Nanobody substitutions against a ribbon-helix-helix protein

The target is a ribbon-helix-helix domain-containing protein from Alphaproteobacteria.

Target sequence: MAEVRAEGAPTIALDPGDQRLEKHSVTLFQHRTSLSLEPPFWAALRRLAAARGQSLNALIAEIDAARSGNLSSALRVWVLQQISAGR

Starting nanobody, numbered sequentially along the chain: QVQLQESGGGLVQPGGSLRLSCAASGLTSSLYFMSWYRQAPGKERELVATTLSSGGLEQYADSVKGRFTISRDNAKNTVSLQMNSLKPEDTAVYYCNLMVWRAGRFYNYWGQGTQVTVSS

Predicted structure:
Amino acid sequence: MAEVRAEGAPTIALDPGDQRLEKHSVTLFQHRTSLSLEPPFWAALRRLAAARGQSLNALIAEIDAARSGNLSSALRVWVLQQISAGR
Amino acid sequence: QVQLQESGGGLVQPGGSLRLSCAASGLTSSLYFMSWYRQAPGKERELVATTLSSGGLEQYADSVKGRFTISRDNAKNTVSLQMNSLKPEDTAVYYCNLMVWRAGRFYNYWGQGTQVTVSS
């Protein structure tokens, strides 16, 4: 049975899919690779790429070239730093 | 609303340790970062350590790797930063940051900052 929420509790509706990884194929330096990120990160990357006048693939390639660690982690941290800087 | 409460800053000698703590209240989102940033005089604010609520990310600035450890208590919505082997260059104001996904966007919440001073 589904639980009924208490009236008056300040609740933001949770989207359980927000933490679920979505897999996308990208091309980096002429290699196809699979990249998995939570949907909010895909949304943020698309918005930030558009704001910069870049395709999503071009933005990801730029971040990949500059990273020192795992690409999916670098993308999440990049999004964190862009948004914390007001972008 | 979301509020952040920081504690644990202070004065310590080189080689010493401190533990910073940050408690978030009002948080109901399923996806968020809890992070520590720092800002030294004359420098830009820099990310020190971050952890993601989904459990897939724990990342550190190169300058603190091996010395600092971020930890998260999800039951209490608390993040801590254990700082060992402190150096004078670690002197800065340390800020707790919460970046929360809600209503189709990420939003930032910042603590008031806590001073860490490493000096003889």

All structures and binding outcomes here are computed predictions, not measurements.

What do T28I and W101V together do to complex formation with the target?

Prediction: Complex formation is disfavoured. In CDR3, Trp101 packs against the target's Asp18 and Pro40 and hydrogen-bonds to Asp18, whereas Val101 keeps only Pro40. In CDR1, Ile28 merely grazes the target's Thr11 and Ile12. Losing the large ring may explain the decline, though neither substitution is tested alone.

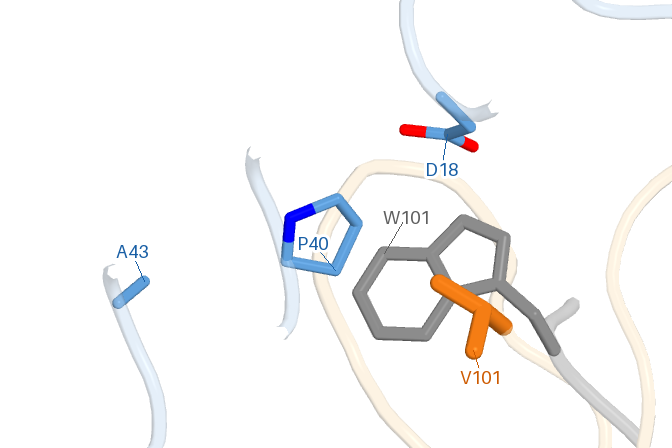
W101V near the target's Asp18, Pro40 and Ala43, with the old side chain gray, the new one orange and target residues blue. Here and below, any dashes link polar atoms that lie close in one sampled model; the text follows the consensus of the predictions, so the two can differ.

What is the consequence of S35L with S54E for target engagement?

Prediction: Probably much weaker engagement, with no reliable bound arrangement. Ser54 in CDR2 hydrogen-bonds to the target's Glu38, which a glutamate could repel. Ser35 only brushes the target's Leu80, and leucine may be too bulky there.

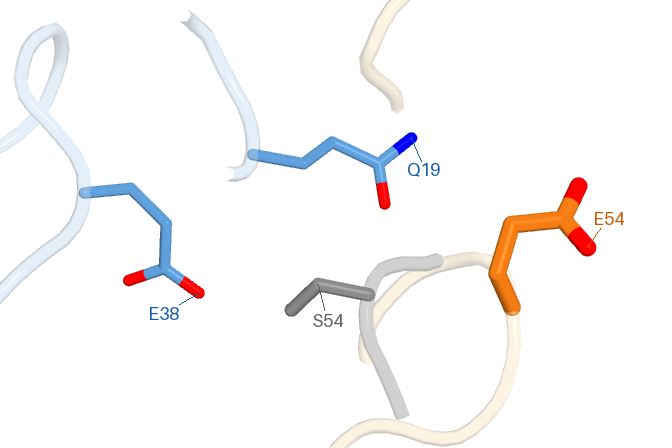
S54E overlaid on the earlier pose, with the target's Gln19 and Glu38.

Is V100Y a help, a hindrance, or neither for binding?

Prediction: A major hindrance. Val100 in CDR3 has no stable target contact, yet the variant finds no convincing placement. The contacts do not explain this.

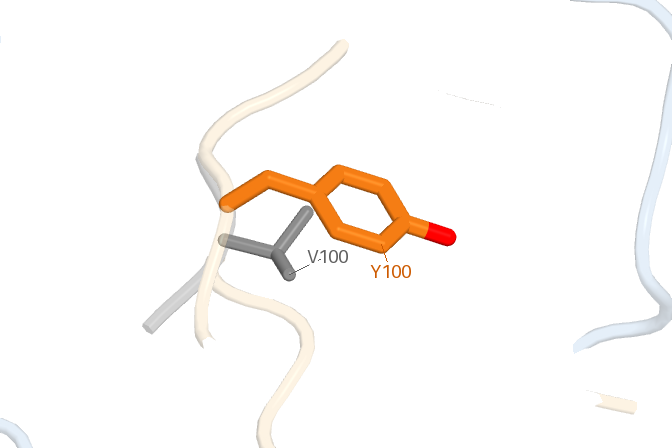
V100Y, with no target residue close enough to be drawn.

Is the S29D, W101Y variant likely to gain or lose affinity?

Prediction: Likely neither; affinity roughly holds, and the starting design stays. Tyr101 packs against the target's Asp18 and Pro40 without tryptophan's hydrogen bond, suggesting that the ring matters more than the bond. Asp29 gives up serine's faint contact with the target's Leu14, and the binder's Phe106 loses the target's Ala44.

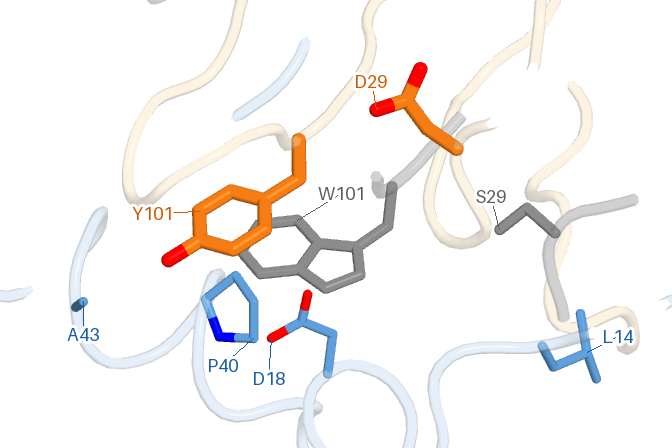
W101Y and S29D with the target's Leu14, Asp18, Pro40 and Ala43.

How do F33M and L52I affect complex formation?

Prediction: It is strongly disfavoured, and docking becomes uncertain. Phe33 in CDR1 lies against the target's Phe41, Arg76 and Leu80, while Leu52 in CDR2 also meets Phe41. Both replacements are hydrophobic, so this patch may depend on side-chain shape as well.

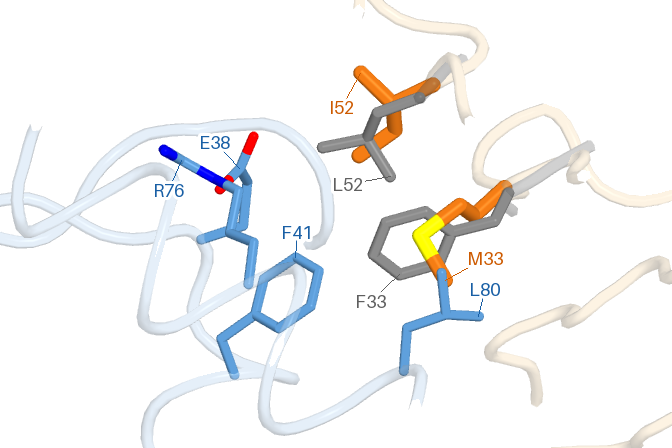
F33M and L52I overlaid on the earlier pose, with the target's Glu38, Phe41, Arg76 and Leu80.

What follows from S30Y and L52H for target engagement?

Prediction: Probably far weaker engagement, with no settled binding mode. Ser30 in CDR1 sits against the target's Gln19 and hydrogen-bonds to it through the backbone. Tyrosine could crowd that approach, and histidine at 52 offers the target's Phe41 a more polar partner than leucine.

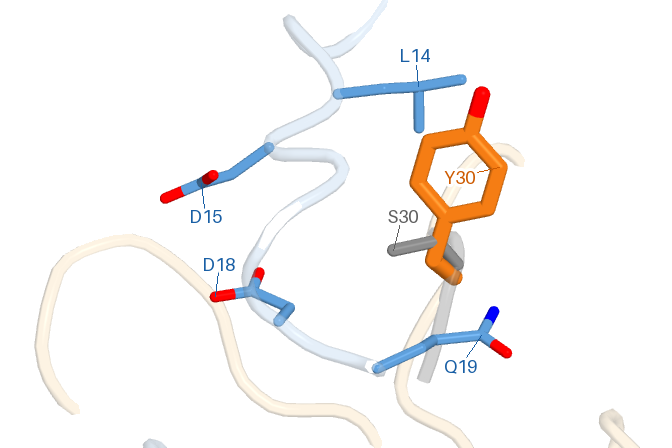
S30Y overlaid on the earlier pose, with the target's Leu14, Asp15, Asp18 and Gln19.

What is your verdict on S29Y with S53G: help, hindrance or neither?

Prediction: A severe hindrance, leaving no dependable complex. Ser29 only skims the target's Leu14, and Ser53 the target's Gln19. Such light contacts explain little, although added bulk in CDR1 or flexibility in CDR2 could disturb the loops.

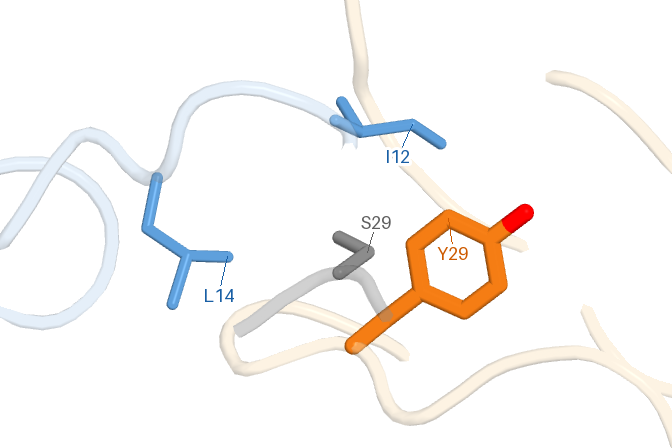
S29Y overlaid on the earlier pose, with the target's Ile12 and Leu14.

Does affinity rise or fall with S29D and S35H?

Prediction: Affinity likely falls sharply, and the binder's position is unresolved. Asp29 is tolerated alongside Tyr101, so suspicion falls on His35, near the target's Leu80. Both variants that enlarge Ser35 fare badly, hinting at limited room.

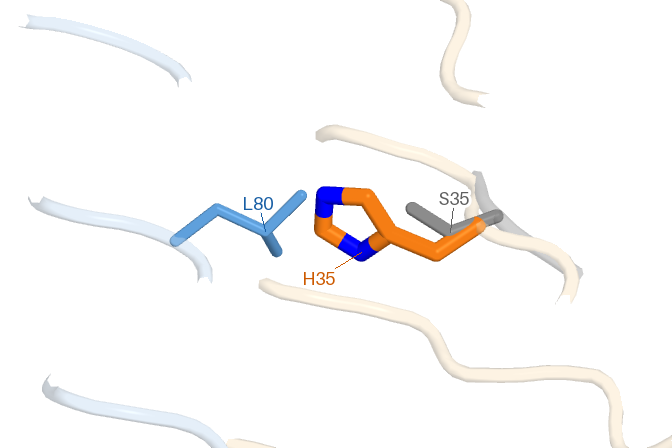
S35H overlaid on the earlier pose, with the target's Leu80.

What is the outcome of W101I with F106I for complex formation?

Prediction: It is heavily disfavoured, with no credible docking. Phe106 in CDR3 nestles among the target's Pro40, Phe41, Ala44, Val79 and Ile83, and Trp101 also covers Pro40. Isoleucines probably cannot span the surface these rings occupy.

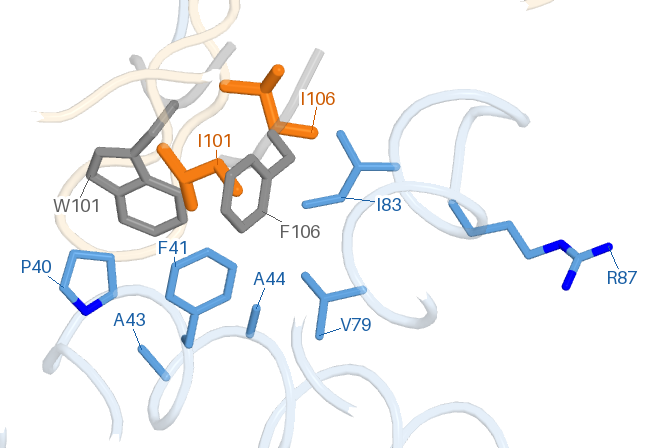
F106I and W101I with the target's Pro40, Phe41, Ala43, Ala44, Val79, Ile83 and Arg87.

How does target engagement respond to N97S with V100Y?

Prediction: Probably stronger engagement, making this the best design so far. Asn97 in CDR3 grazes the target's Leu80, while neither Ser97 nor Tyr100 makes steady contact. Elsewhere, Met99 gains the target's Ser84 and Trp101 its Ala43, though Trp101 loses its hydrogen bond and Leu31 loses the target's Gln19. Since V100Y alone fares badly, Ser97 makes the difference, perhaps by letting CDR3 settle differently.

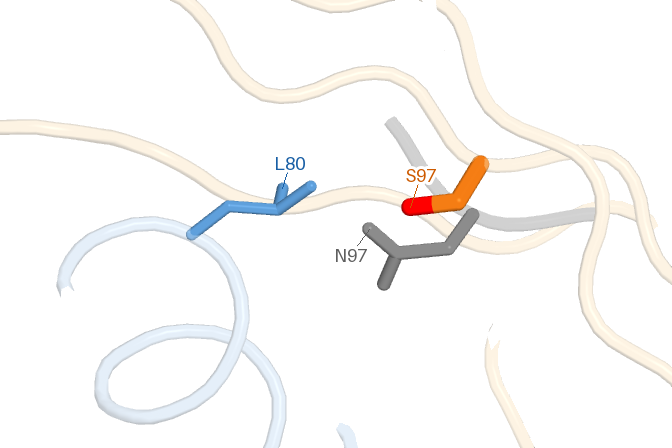
N97S with the target's Leu80.

On this new background, do S54G and Y100L help or hinder binding?

Prediction: They hinder it greatly, and no clear binding mode emerges. Glycine removes Ser54's hydrogen bond to the target's Glu38 and its side-chain packing near Gln19. Tyr100 has no steady contact to lose, but leucine might alter the loop's shape.

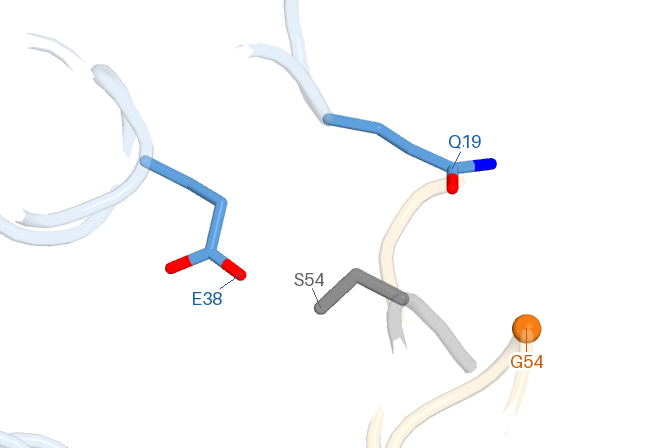
S54G overlaid on the earlier pose, with the target's Gln19 and Glu38.

Is affinity gained or lost with L57Y and Y107R?

Prediction: Much is likely lost, along with any well-defined placement. Leu57 in CDR2 rests on the target's helix at Ser73, Arg76 and Val77, where tyrosine may be too large. Tyr107 in CDR3 has no lasting target contact, so arginine's part is unclear.

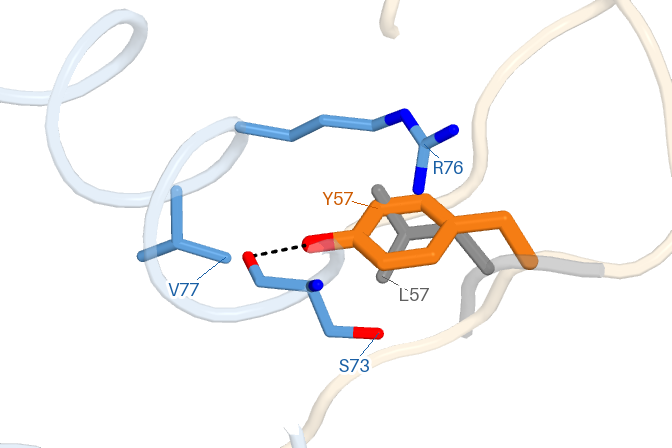
L57Y with the target's Ser73, Arg76 and Val77.

What does M99V do to complex formation?

Prediction: Complex formation is favoured, and Val99 joins the best design so far. Like methionine, this CDR3 valine packs against the target's Leu80 and Ile83, though it no longer reaches Ser84. The binder's Ser30 also stops packing on the target's Gln19. Lost contacts do not explain the gain, but a compact, less flexible side chain may suit this hydrophobic helix face.

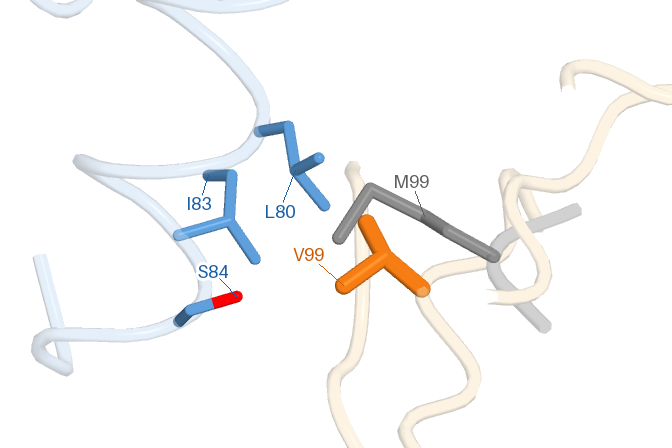
M99V with the target's Leu80, Ile83 and Ser84.

What do L27N and S97R mean for target engagement?

Prediction: Probably much weaker engagement, without a trustworthy bound structure. Leu27 in CDR1 lightly touches the target's Thr11, and Ser97 now brushes its Ser84. Asparagine removes a hydrophobic group, while arginine brings bulk and charge close to the target's helix; either could be responsible.

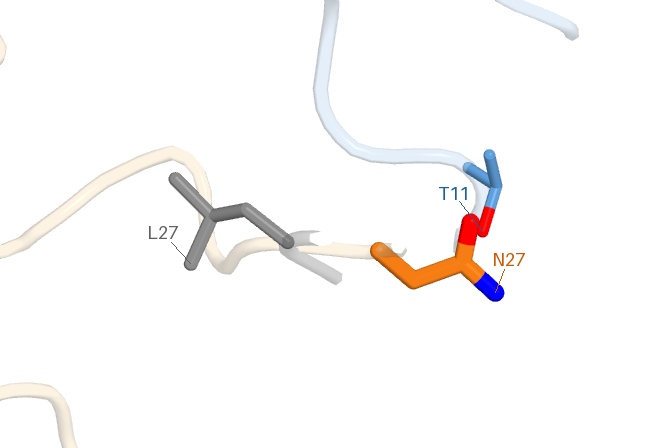
L27N overlaid on the earlier pose, with the target's Thr11.

Would you call F106Y a help, a hindrance, or neither?

Prediction: A large hindrance. Tyr106 gains a hydrogen bond to the backbone of the target's Arg87 and keeps Ile83, but loses Pro40, Phe41, Ala44 and Val79. The added hydroxyl apparently keeps the ring out of its hydrophobic pocket.

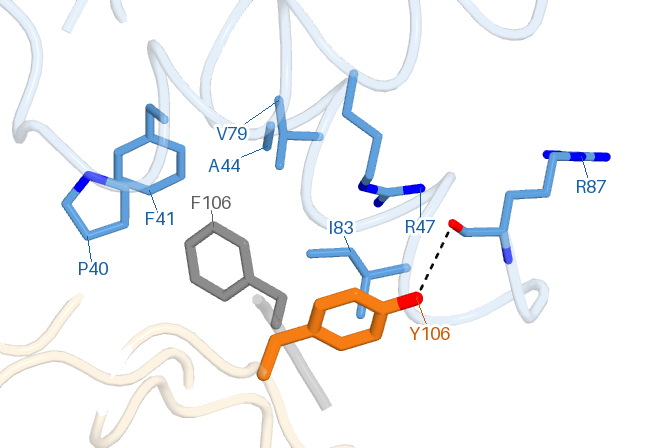
F106Y with the target's Pro40, Phe41, Ala44, Arg47, Val79, Ile83 and Arg87.

Is the S30G variant likely to gain or lose affinity?

Prediction: Likely to gain affinity, so Gly30 is kept. The hydrogen bond to the target's Gln19 survives because it uses the binder's backbone. Nearby, Gly26 and Thr28 form new backbone-to-backbone hydrogen bonds with the target's Ile12, and Leu27 packs on its Leu14. Glycine's flexibility plausibly lets CDR1 lie along this N-terminal stretch.

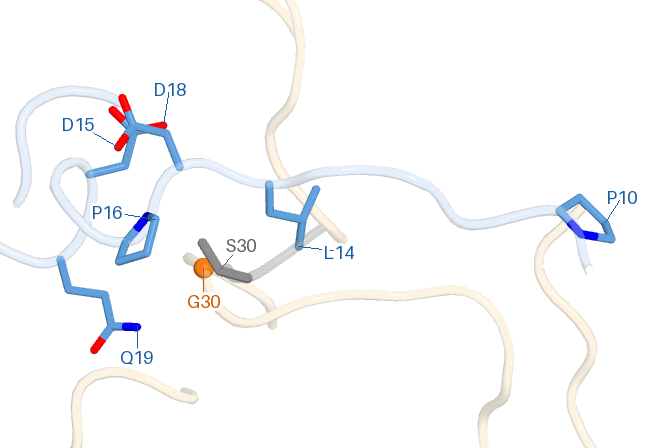
S30G with the target's Pro10, Leu14, Asp15, Pro16, Asp18 and Gln19.

The best design overall carries S30G, N97S, M99V and V100Y, and is predicted to bind far better than the starting nanobody, with a confidently modelled interface.

Final sequence: QVQLQESGGGLVQPGGSLRLSCAASGLTSGLYFMSWYRQAPGKERELVATTLSSGGLEQYADSVKGRFTISRDNAKNTVSLQMNSLKPEDTAVYYCSLVYWRAGRFYNYWGQGTQVTVSS

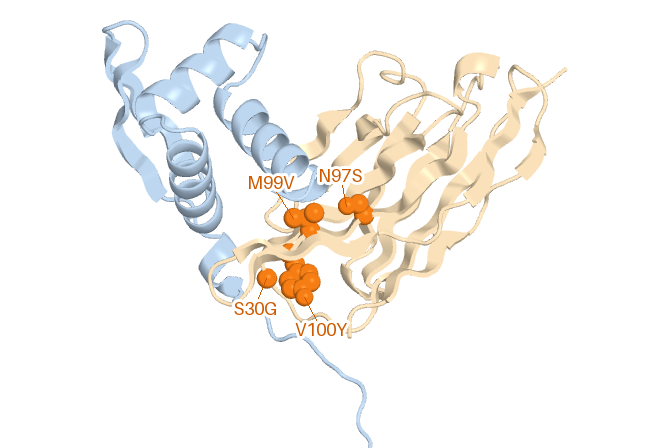
The final complex, with the target pale blue, the binder pale orange and side chains that differ from the start as orange spheres.

The predictions favour a close hydrophobic fit to the target's helices around Pro40, Phe41 and Val77 to Ile83. The binder supplies phenylalanines at 33 and 106, leucines at 31, 47, 52 and 57, and a compact valine at 99. An aromatic ring at 101 covers the target's Asp18 and Pro40. At the edges, the binder's Ser54 hydrogen-bonds to the target's Glu38, and framework Tyr37 to its Ser84.

They also favour engaging the target's Thr11 to Leu14. With glycine at 30, CDR1 pairs with that backbone, and in the final model the binder's Leu27, Tyr100 and Arg102 all pack on the target's Ile12 and Leu14. Tyr100 is favoured only in the company of a small serine at 97.

The clearest change to avoid is a hydroxyl on the ring at 106. On evidence from paired substitutions only, the predictions also discourage bulk at 30, 35, 57 and 97, nonaromatic residues at 33 and 101, and replacing Leu52 or Ser54.